Student: How does an antibody grip a site that mixes positive charges, exposed backbone and small nonpolar patches? The target is a tail assembly protein from unclassified Aliceevansviridae, possibly just one domain: MAKPLVYKGLTLITTVRSVQEMNKFEERVLEIQQELEQDQSLIFESINKTREEQLKFLRAIALKPEAVDEIDIRDLQEIVSVTELLLMGFDKKQAELMYKESLKAQVEEENPKA

The starting Fv, with heavy (HC) and light (LC) chains each numbered sequentially, is: VH: EVQLQQSGPELVQPGASVKISCKTSGYEFADSNMHWVKQSHGKSLEWIGGIEVGDGETSYKQSFKDKATLTVDKSSSTAYMELNSLTSEDSAVYYCATTIMEYWGQGTLVTVSA VL: DILLTQSPAILSVSPGERVSFSCRASQSVDDDFHWFQQRINGSPRLLIEYASNLDSGIPSRFSGSGSGTDFTLTINSVESEDIADYYCQQLDSDPYTFGSGTKLEIK

Backbone model:
Amino acid sequence: MAKPLVYKGLTLITTVRSVQEMNKFEERVLEIQQELEQDQSLIFESINKTREEQLKFLRAIALKPEAVDEIDIRDLQEIVSVTELLLMGFDKKQAELMYKESLKAQVEEENPKA
Amino acid sequence: EVQLQQSGPELVQPGASVKISCKTSGYEFADSNMHWVKQSHGKSLEWIGGIEVGDGETSYKQSFKDKATLTVDKSSSTAYMELNSLTSEDSAVYYCATTIMEYWGQGTLVTVSA
Amino acid sequence: DILLTQSPAILSVSPGERVSFSCRASQSVDDDFHWFQQRINGSPRLLIEYASNLDSGIPSRFSGSGSGTDFTLTINSVESEDIADYYCQQLDSDPYTFGSGTKLEIK
Repeated sequence: MAKPLVYKGLTLITTVRSVQEMNKFEERVLEIQQELEQDQSLIFESINKTREEQLKFLRAIALKPEAVDEIDIRDLQEIVSVTELLLMGFDKKQAELMYKESLKAQVEEENPKA
Repeated sequence: EVQLQQSGPELVQPGASVKISCKTSGYEFADSNMHWVKQSHGKSLEWIGGIEVGDGETSYKQSFKDKATLTVDKSSSTAYMELNSLTSEDSAVYYCATTIMEYWGQGTLVTVSA
Repeated sequence: DILLTQSPAILSVSPGERVSFSCRASQSVDDDFHWFQQRINGSPRLLIEYASNLDSGIPSRFSGSGSGTDFTLTINSVESEDIADYYCQQLDSDPYTFGSGTKLEIK
């Protein structure tokens, strides 16, 4: 029996359709980034659009879409990033480590003397 | 709204077979599992088996392998359980329930007459 | 088969009281452990999934805790609508199994 994935209280469907939804989400985020690159006055609109796409993606693959309304908003980025890694086939420990390492890399790029 | 609508009550003679239907709506049936659960005397819940809707793979509790047959019809979003060679011990309420049993049918009473 | 032992068989409490339901598994089920409510003449209803996650639409007075073999369902302030049978279940290992239930009565 195929089992759902559970991360930070959210239960997620893990089928081929879930990967298709992930691909749609990633395409939409790239479009938002391209719009921002062409018009940097869109920065706050781009942040809001990205958050809305993140929520739309999670609702599309959640066992119960309404459960997405109950997550801690401070966890949204982590949940999305870890979910993408889980759908790529990494186990939970690997996915969490990869996310934490990506945060360290971002800090080092933004502040290289640190 | 999610619904699992089961077929109506059955009164049958010993040795007969019965096929219970569970028609679903309001969620992605093809992404789900369907479980069947027996409840005797309103107290005991016993898992009979489950079917992965997407590929038709089944799993049965050992004591039900020769008693129950689980099938699905994806085109009508309906799951079925057939019980064969009925005896008085098979008199119970039977439920269909989804992947982590987050949605349940209303139950089907099967009564095997003496 | 994993045996789920629920205790006690009957809980009798007054409205507004805190009540806890106990369920013990004969071997570890990690967190693939779930709680259900069944009112008279009703179907079971999922309350808590994965030991501690409140299912959507379930009142916040319900909570779950535990992992491995010892699990607890708690109602922090019992209401009259909570009169029901409560079942634990594991989905860790085939065959999936339920506890025998605990009946909640209101004095």

Tutor: It has to pair charges and hydrogen bonds while covering nonpolar surface. Here HC Asp31, LC Asp32 and LC Asp55 form salt bridges with the target's Arg17, Lys3 and Lys64, respectively. Residues without a chain label are the target's. None of these antibodies has been made or tested, so structures and outcomes alike are computed.

Student: Each step alters the template, the best design so far. Imagine HC p.Asp31Tyr/p.Glu102Met. How does affinity compare?

Tutor: Predicted affinity is far lower, with no dependable binding arrangement. In CDR-H1, Asp31 packs against Ile13 and Thr15, hydrogen-bonds to Thr15 and pairs with Arg17. In CDR-H3, Glu102 lies against Leu63 and Lys64. Removing two acids beside positive residues may hurt, but their shares are inseparable.

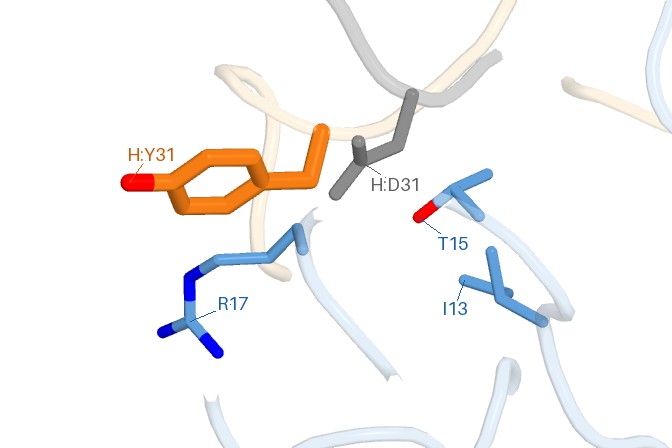
HC p.Asp31Tyr near Ile13, Thr15 and Arg17, with the old side chain gray, the new orange and the target blue. The close-ups each come from a single predicted structure, whose polar contacts are dashed; some don't hold up in repeat predictions, and the text doesn't count them.

Student: Say we engineer HC p.Asn33Ser/LC p.Ser56Gln. Gain or loss?

Tutor: A large predicted loss, leaving the complex uncertain. HC Asn33 touches Met1 and hydrogen-bonds to the Ala2 backbone, which serine may be too short to reach. LC Ser56, against Glu66, could matter too.

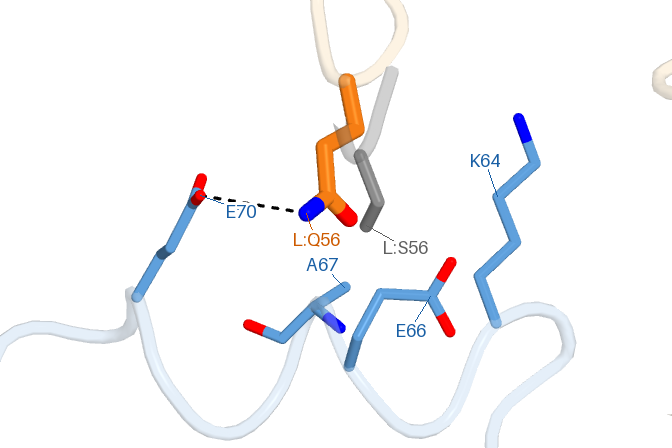
LC p.Ser56Gln with Lys64, Glu66, Ala67 and Glu70.

Student: What is the net effect of LC p.Asp55Tyr/p.Ser56Thr?

Tutor: A large net loss is predicted, without a reliable docking. These CDR-L2 residues meet Lys64 and Glu66. Tyrosine cannot reproduce the salt bridge to Lys64, a plausible cause, though threonine is not tested alone.

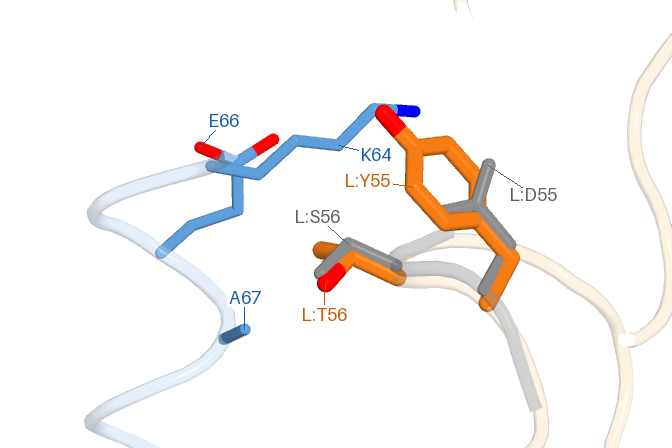
LC p.Asp55Tyr/p.Ser56Thr overlaid on the earlier design's pose, with Lys64, Glu66 and Ala67.

Student: Imagine only HC p.Glu28Ile. How does it compare?

Tutor: Predicted affinity is higher, and this becomes the template. The CDR-H1 glutamate only grazes Arg17, whereas isoleucine packs against it, although HC Glu52 loses contact with Met1. Arginine has a hydrocarbon stem, and nonpolar packing there may be worth more than a loosely placed acid.

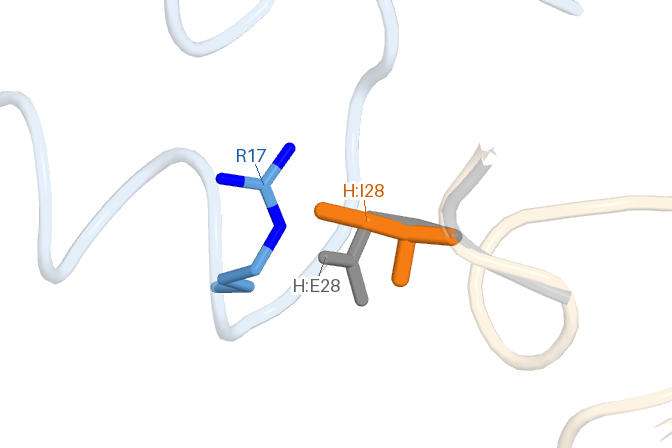
HC p.Glu28Ile beside Arg17.

Student: Say we add HC p.Ile28Ser/p.Gly50Ile?

Tutor: A large predicted loss, with no trustworthy placement. Serine probably gives up the Arg17 packing, while isoleucine may crowd the CDR-H2 spot where glycine brushes Met1.

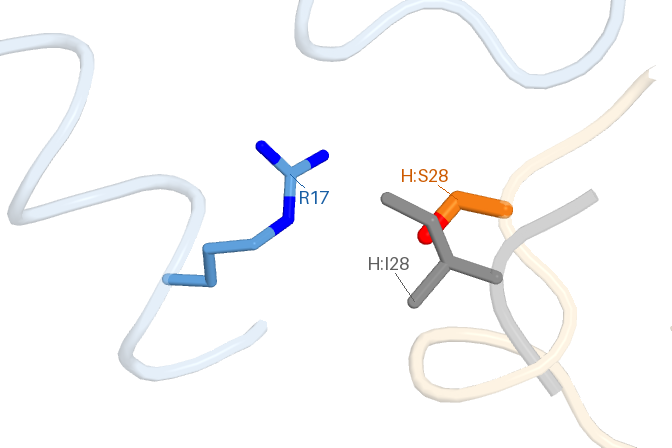
HC p.Ile28Ser beside Arg17.

Student: And the net effect of LC p.Ser56His?

Tutor: Essentially none is predicted. Histidine keeps the Glu66 contact and adds a hydrogen bond to Glu70, but LC Asp55 stops packing against Lys64. The changes may cancel, and serine stays.

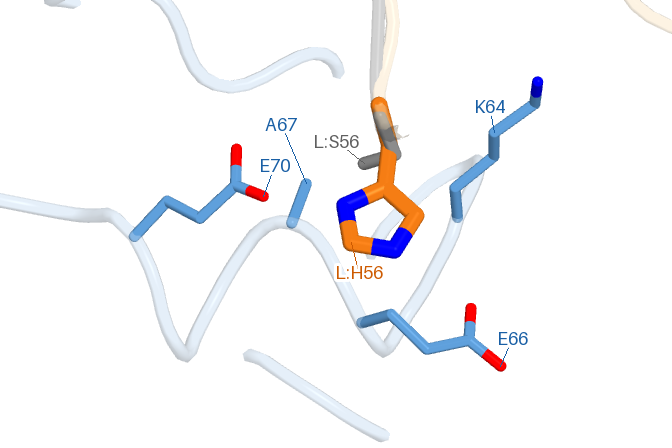
LC p.Ser56His with Lys64, Glu66, Ala67 and Glu70.

Student: Imagine LC p.Tyr50Leu. Higher or lower?

Tutor: Far lower predicted affinity, and no convincing complex. This CDR-L2 tyrosine rests on Val6 in a target strand. Leucine is nonpolar too, so the broad ring or its hydroxyl seems to matter.

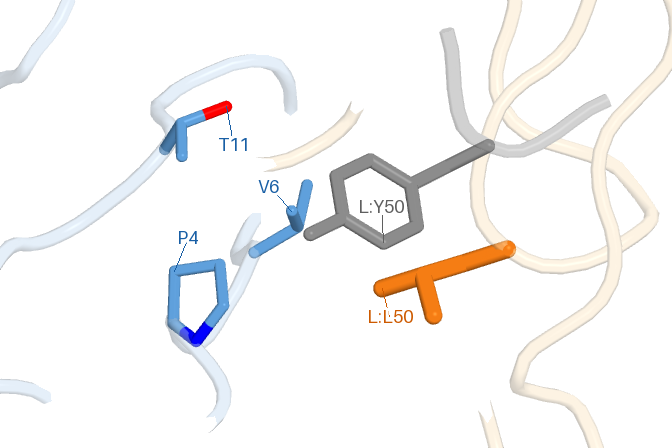
LC p.Tyr50Leu with Pro4, Val6 and Thr11.

Student: Say we engineer HC p.Glu102Met/LC p.Asn53Ser?

Tutor: A large predicted loss, with the binding mode unresolved. LC Asn53 merely skims Val6 and Gly9, while HC Glu102 packs against Leu63 and Lys64. Both variants carrying this methionine fare badly, which suggests the acid matters without isolating it.

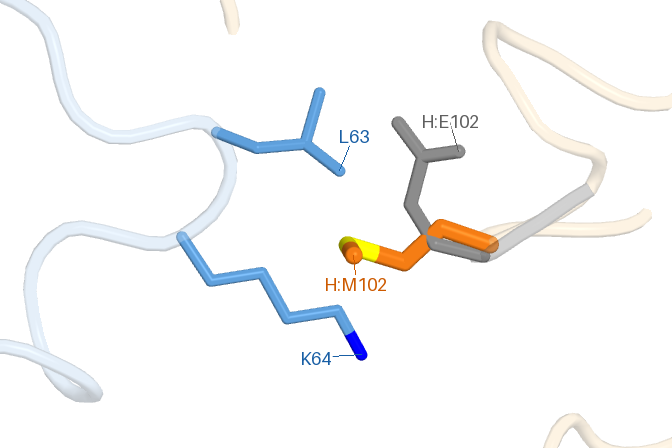
HC p.Glu102Met overlaid on the earlier design's pose, with Leu63 and Lys64.

Student: What is the net effect of HC p.Thr99Trp/LC p.Tyr50Leu?

Tutor: A large predicted net loss, again without a settled arrangement. Tryptophan might crowd Pro4, where the CDR-H3 threonine sits. But the leucine, which removes the ring from Val6, is damaging alone, so we learn little about tryptophan.

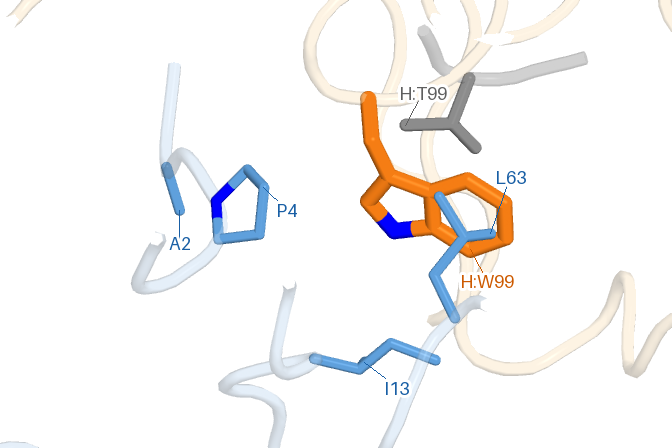
HC p.Thr99Trp with Ala2, Pro4, Ile13 and Leu63.

Student: Imagine LC p.Leu91Ser. How does that compare?

Tutor: Predicted affinity is comparable, so leucine stays. Either residue makes only marginal contact with Lys3 from CDR-L3. Elsewhere, HC Glu52, HC Ser59 and LC Asp94 gain contacts with Met1 or Ala2, while LC Asp55 loses its Lys64 packing, with no evident overall benefit.

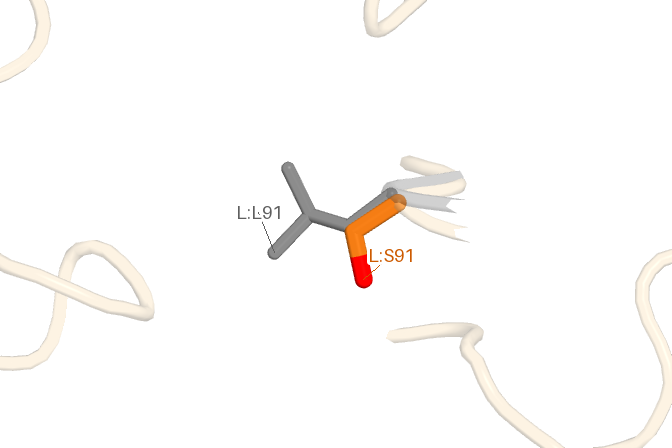
LC p.Leu91Ser, with no target residue near enough to draw.

Student: Say we engineer HC p.Glu52Gly/LC p.Ser56Val?

Tutor: A predicted gain, and both replacements enter the template. Valine extends serine's Glu66 contact to Lys64 and Ala67. LC Asp55 loses its Lys64 packing but keeps the salt bridge. In CDR-H2, glycine gives up glutamate's contact with Ala2 and just grazes Met1. Broader nonpolar coverage by valine is a plausible reason, but neither replacement can take sole credit.

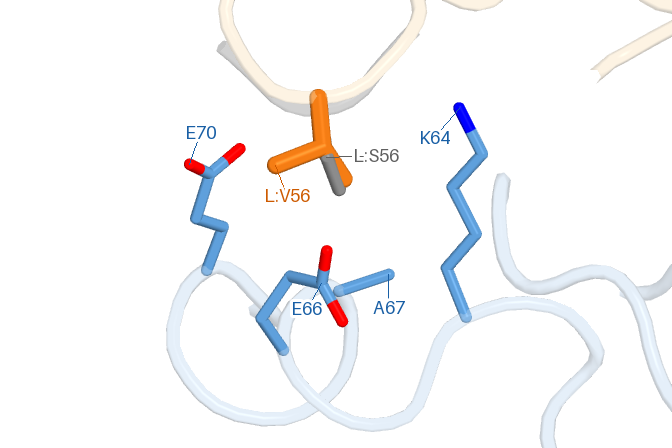
LC p.Ser56Val with Lys64, Glu66, Ala67 and Glu70.

Student: What is the net effect of LC p.Leu91Ala?

Tutor: No net effect is predicted, and the template stands. In this template the position hydrogen-bonds to Lys3 through its own backbone, which alanine does equally well. LC Tyr50 loses its packing on Thr11 at little apparent cost.

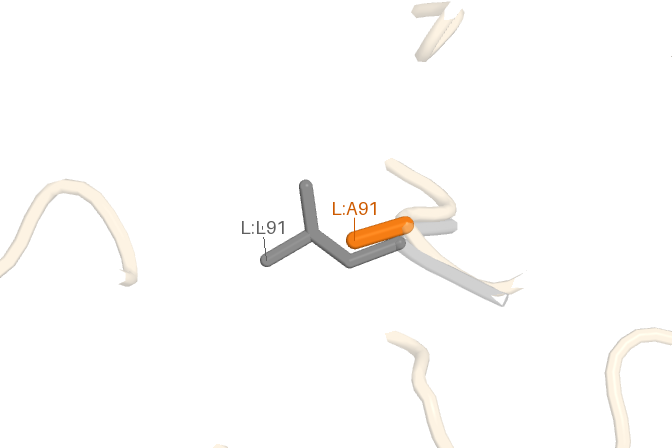
LC p.Leu91Ala, with no target residue within drawing range.

Student: Imagine HC p.Asn33Trp. What happens to affinity?

Tutor: It is predicted to be far lower. Tryptophan still touches Met1 but loses the Ala2 backbone hydrogen bond. The HC His35 contact with Met1 and the LC Tyr50 contact with Thr11 also disappear. New contacts elsewhere with Arg17, Pro4 and Gly9 do not compensate. The bulky ring probably disturbs the fit around the target's N-terminus.

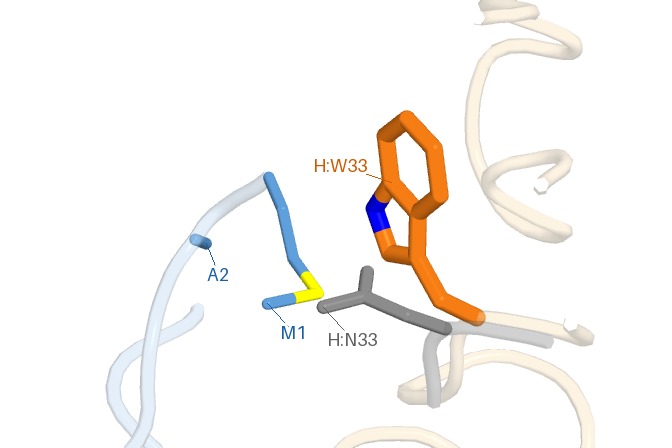
HC p.Asn33Trp with Met1 and Ala2.

Student: Say we engineer HC p.Ile28Thr/LC p.Leu91Phe?

Tutor: A predicted loss. Threonine has no lasting target contact where isoleucine packs against Arg17, and HC Asp31 loses its hydrogen bond to Thr15. Phenylalanine keeps the backbone bond to Lys3. That points toward the threonine, though the ring's bulk may contribute.

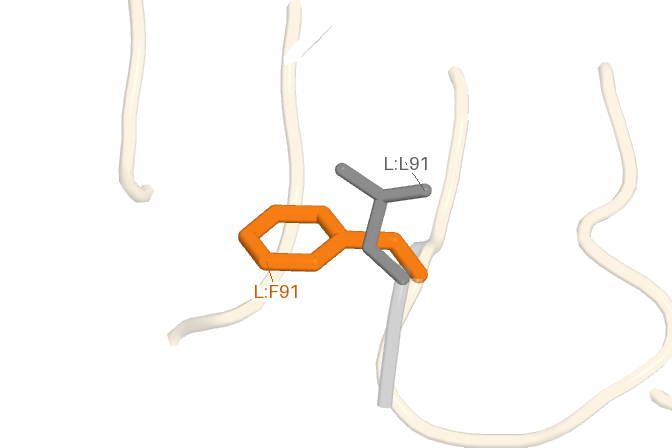
LC p.Leu91Phe, with no target residue close enough to show.

Student: And the net effect of HC p.Ile51Leu?

Tutor: None to speak of is predicted, so isoleucine stays. Both isomers scarcely reach Met1 from CDR-H2. HC Asp55 gains a hydrogen bond to the Met1 backbone without a clear benefit.

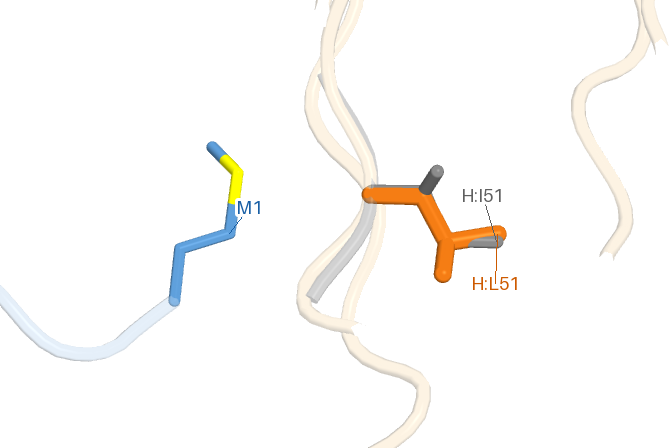
HC p.Ile51Leu near Met1.

Student: Imagine HC p.Asn33Gln. How does it compare?

Tutor: Predicted affinity is lower. Glutamine preserves both the Met1 packing and the Ala2 hydrogen bond, yet HC His35 loses Met1 and LC Val56 loses Lys64. The extra methylene may shift the fit, suggesting that length matters alongside the amide.

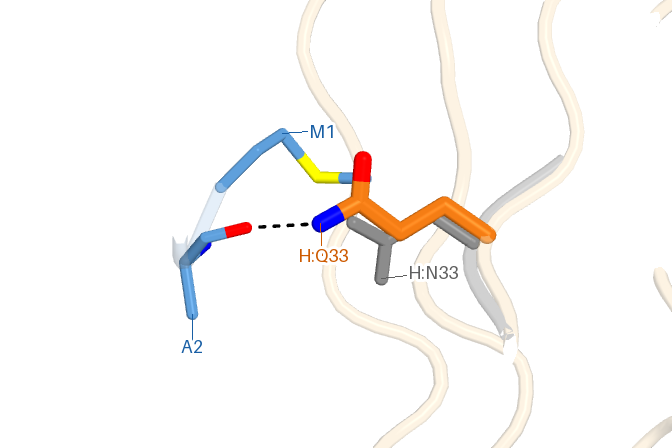
HC p.Asn33Gln with Met1 and Ala2.

Student: Which design comes out best overall?

Tutor: The one carrying HC p.Glu28Ile/p.Glu52Gly/LC p.Ser56Val. It has a confidently modelled interface and is predicted to bind better than the start: VH: EVQLQQSGPELVQPGASVKISCKTSGYIFADSNMHWVKQSHGKSLEWIGGIGVGDGETSYKQSFKDKATLTVDKSSSTAYMELNSLTSEDSAVYYCATTIMEYWGQGTLVTVSA VL: DILLTQSPAILSVSPGERVSFSCRASQSVDDDFHWFQQRINGSPRLLIEYASNLDVGIPSRFSGSGSGTDFTLTINSVESEDIADYYCQQLDSDPYTFGSGTKLEIK

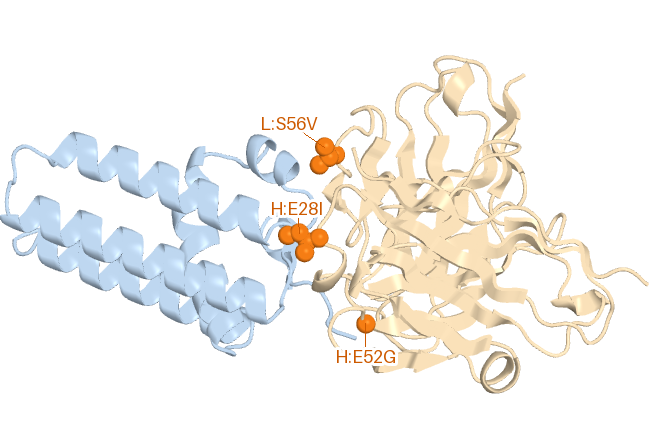
The final complex, with the target pale blue, the binder pale orange and side chains differing from the start as orange spheres.

Student: So what does this target want?

Tutor: The predictions favor acids at HC Asp31, LC Asp32 and LC Asp55, facing Arg17, Lys3 and Lys64, with nonpolar packing beside them from HC Ile28 and probably LC Val56, whose gain comes together with HC Gly52. They favor the short amide of HC Asn33 at Met1 and Ala2, and the ring of LC Tyr50 over Val6 and Thr11. HC Thr99, Ile100, Glu102 and Tyr103 cover Pro4, Leu63 and Lys64, though their individual worth is untested. LC position 91 tolerates small residues, probably because it works through its backbone.

The predictions argue against enlarging HC Asn33 or trading LC Tyr50 for leucine. With less certainty, since the replacements come in pairs, they also discourage small polar residues at HC position 28 and removing the acids at HC Asp31, HC Glu102 or LC Asp55.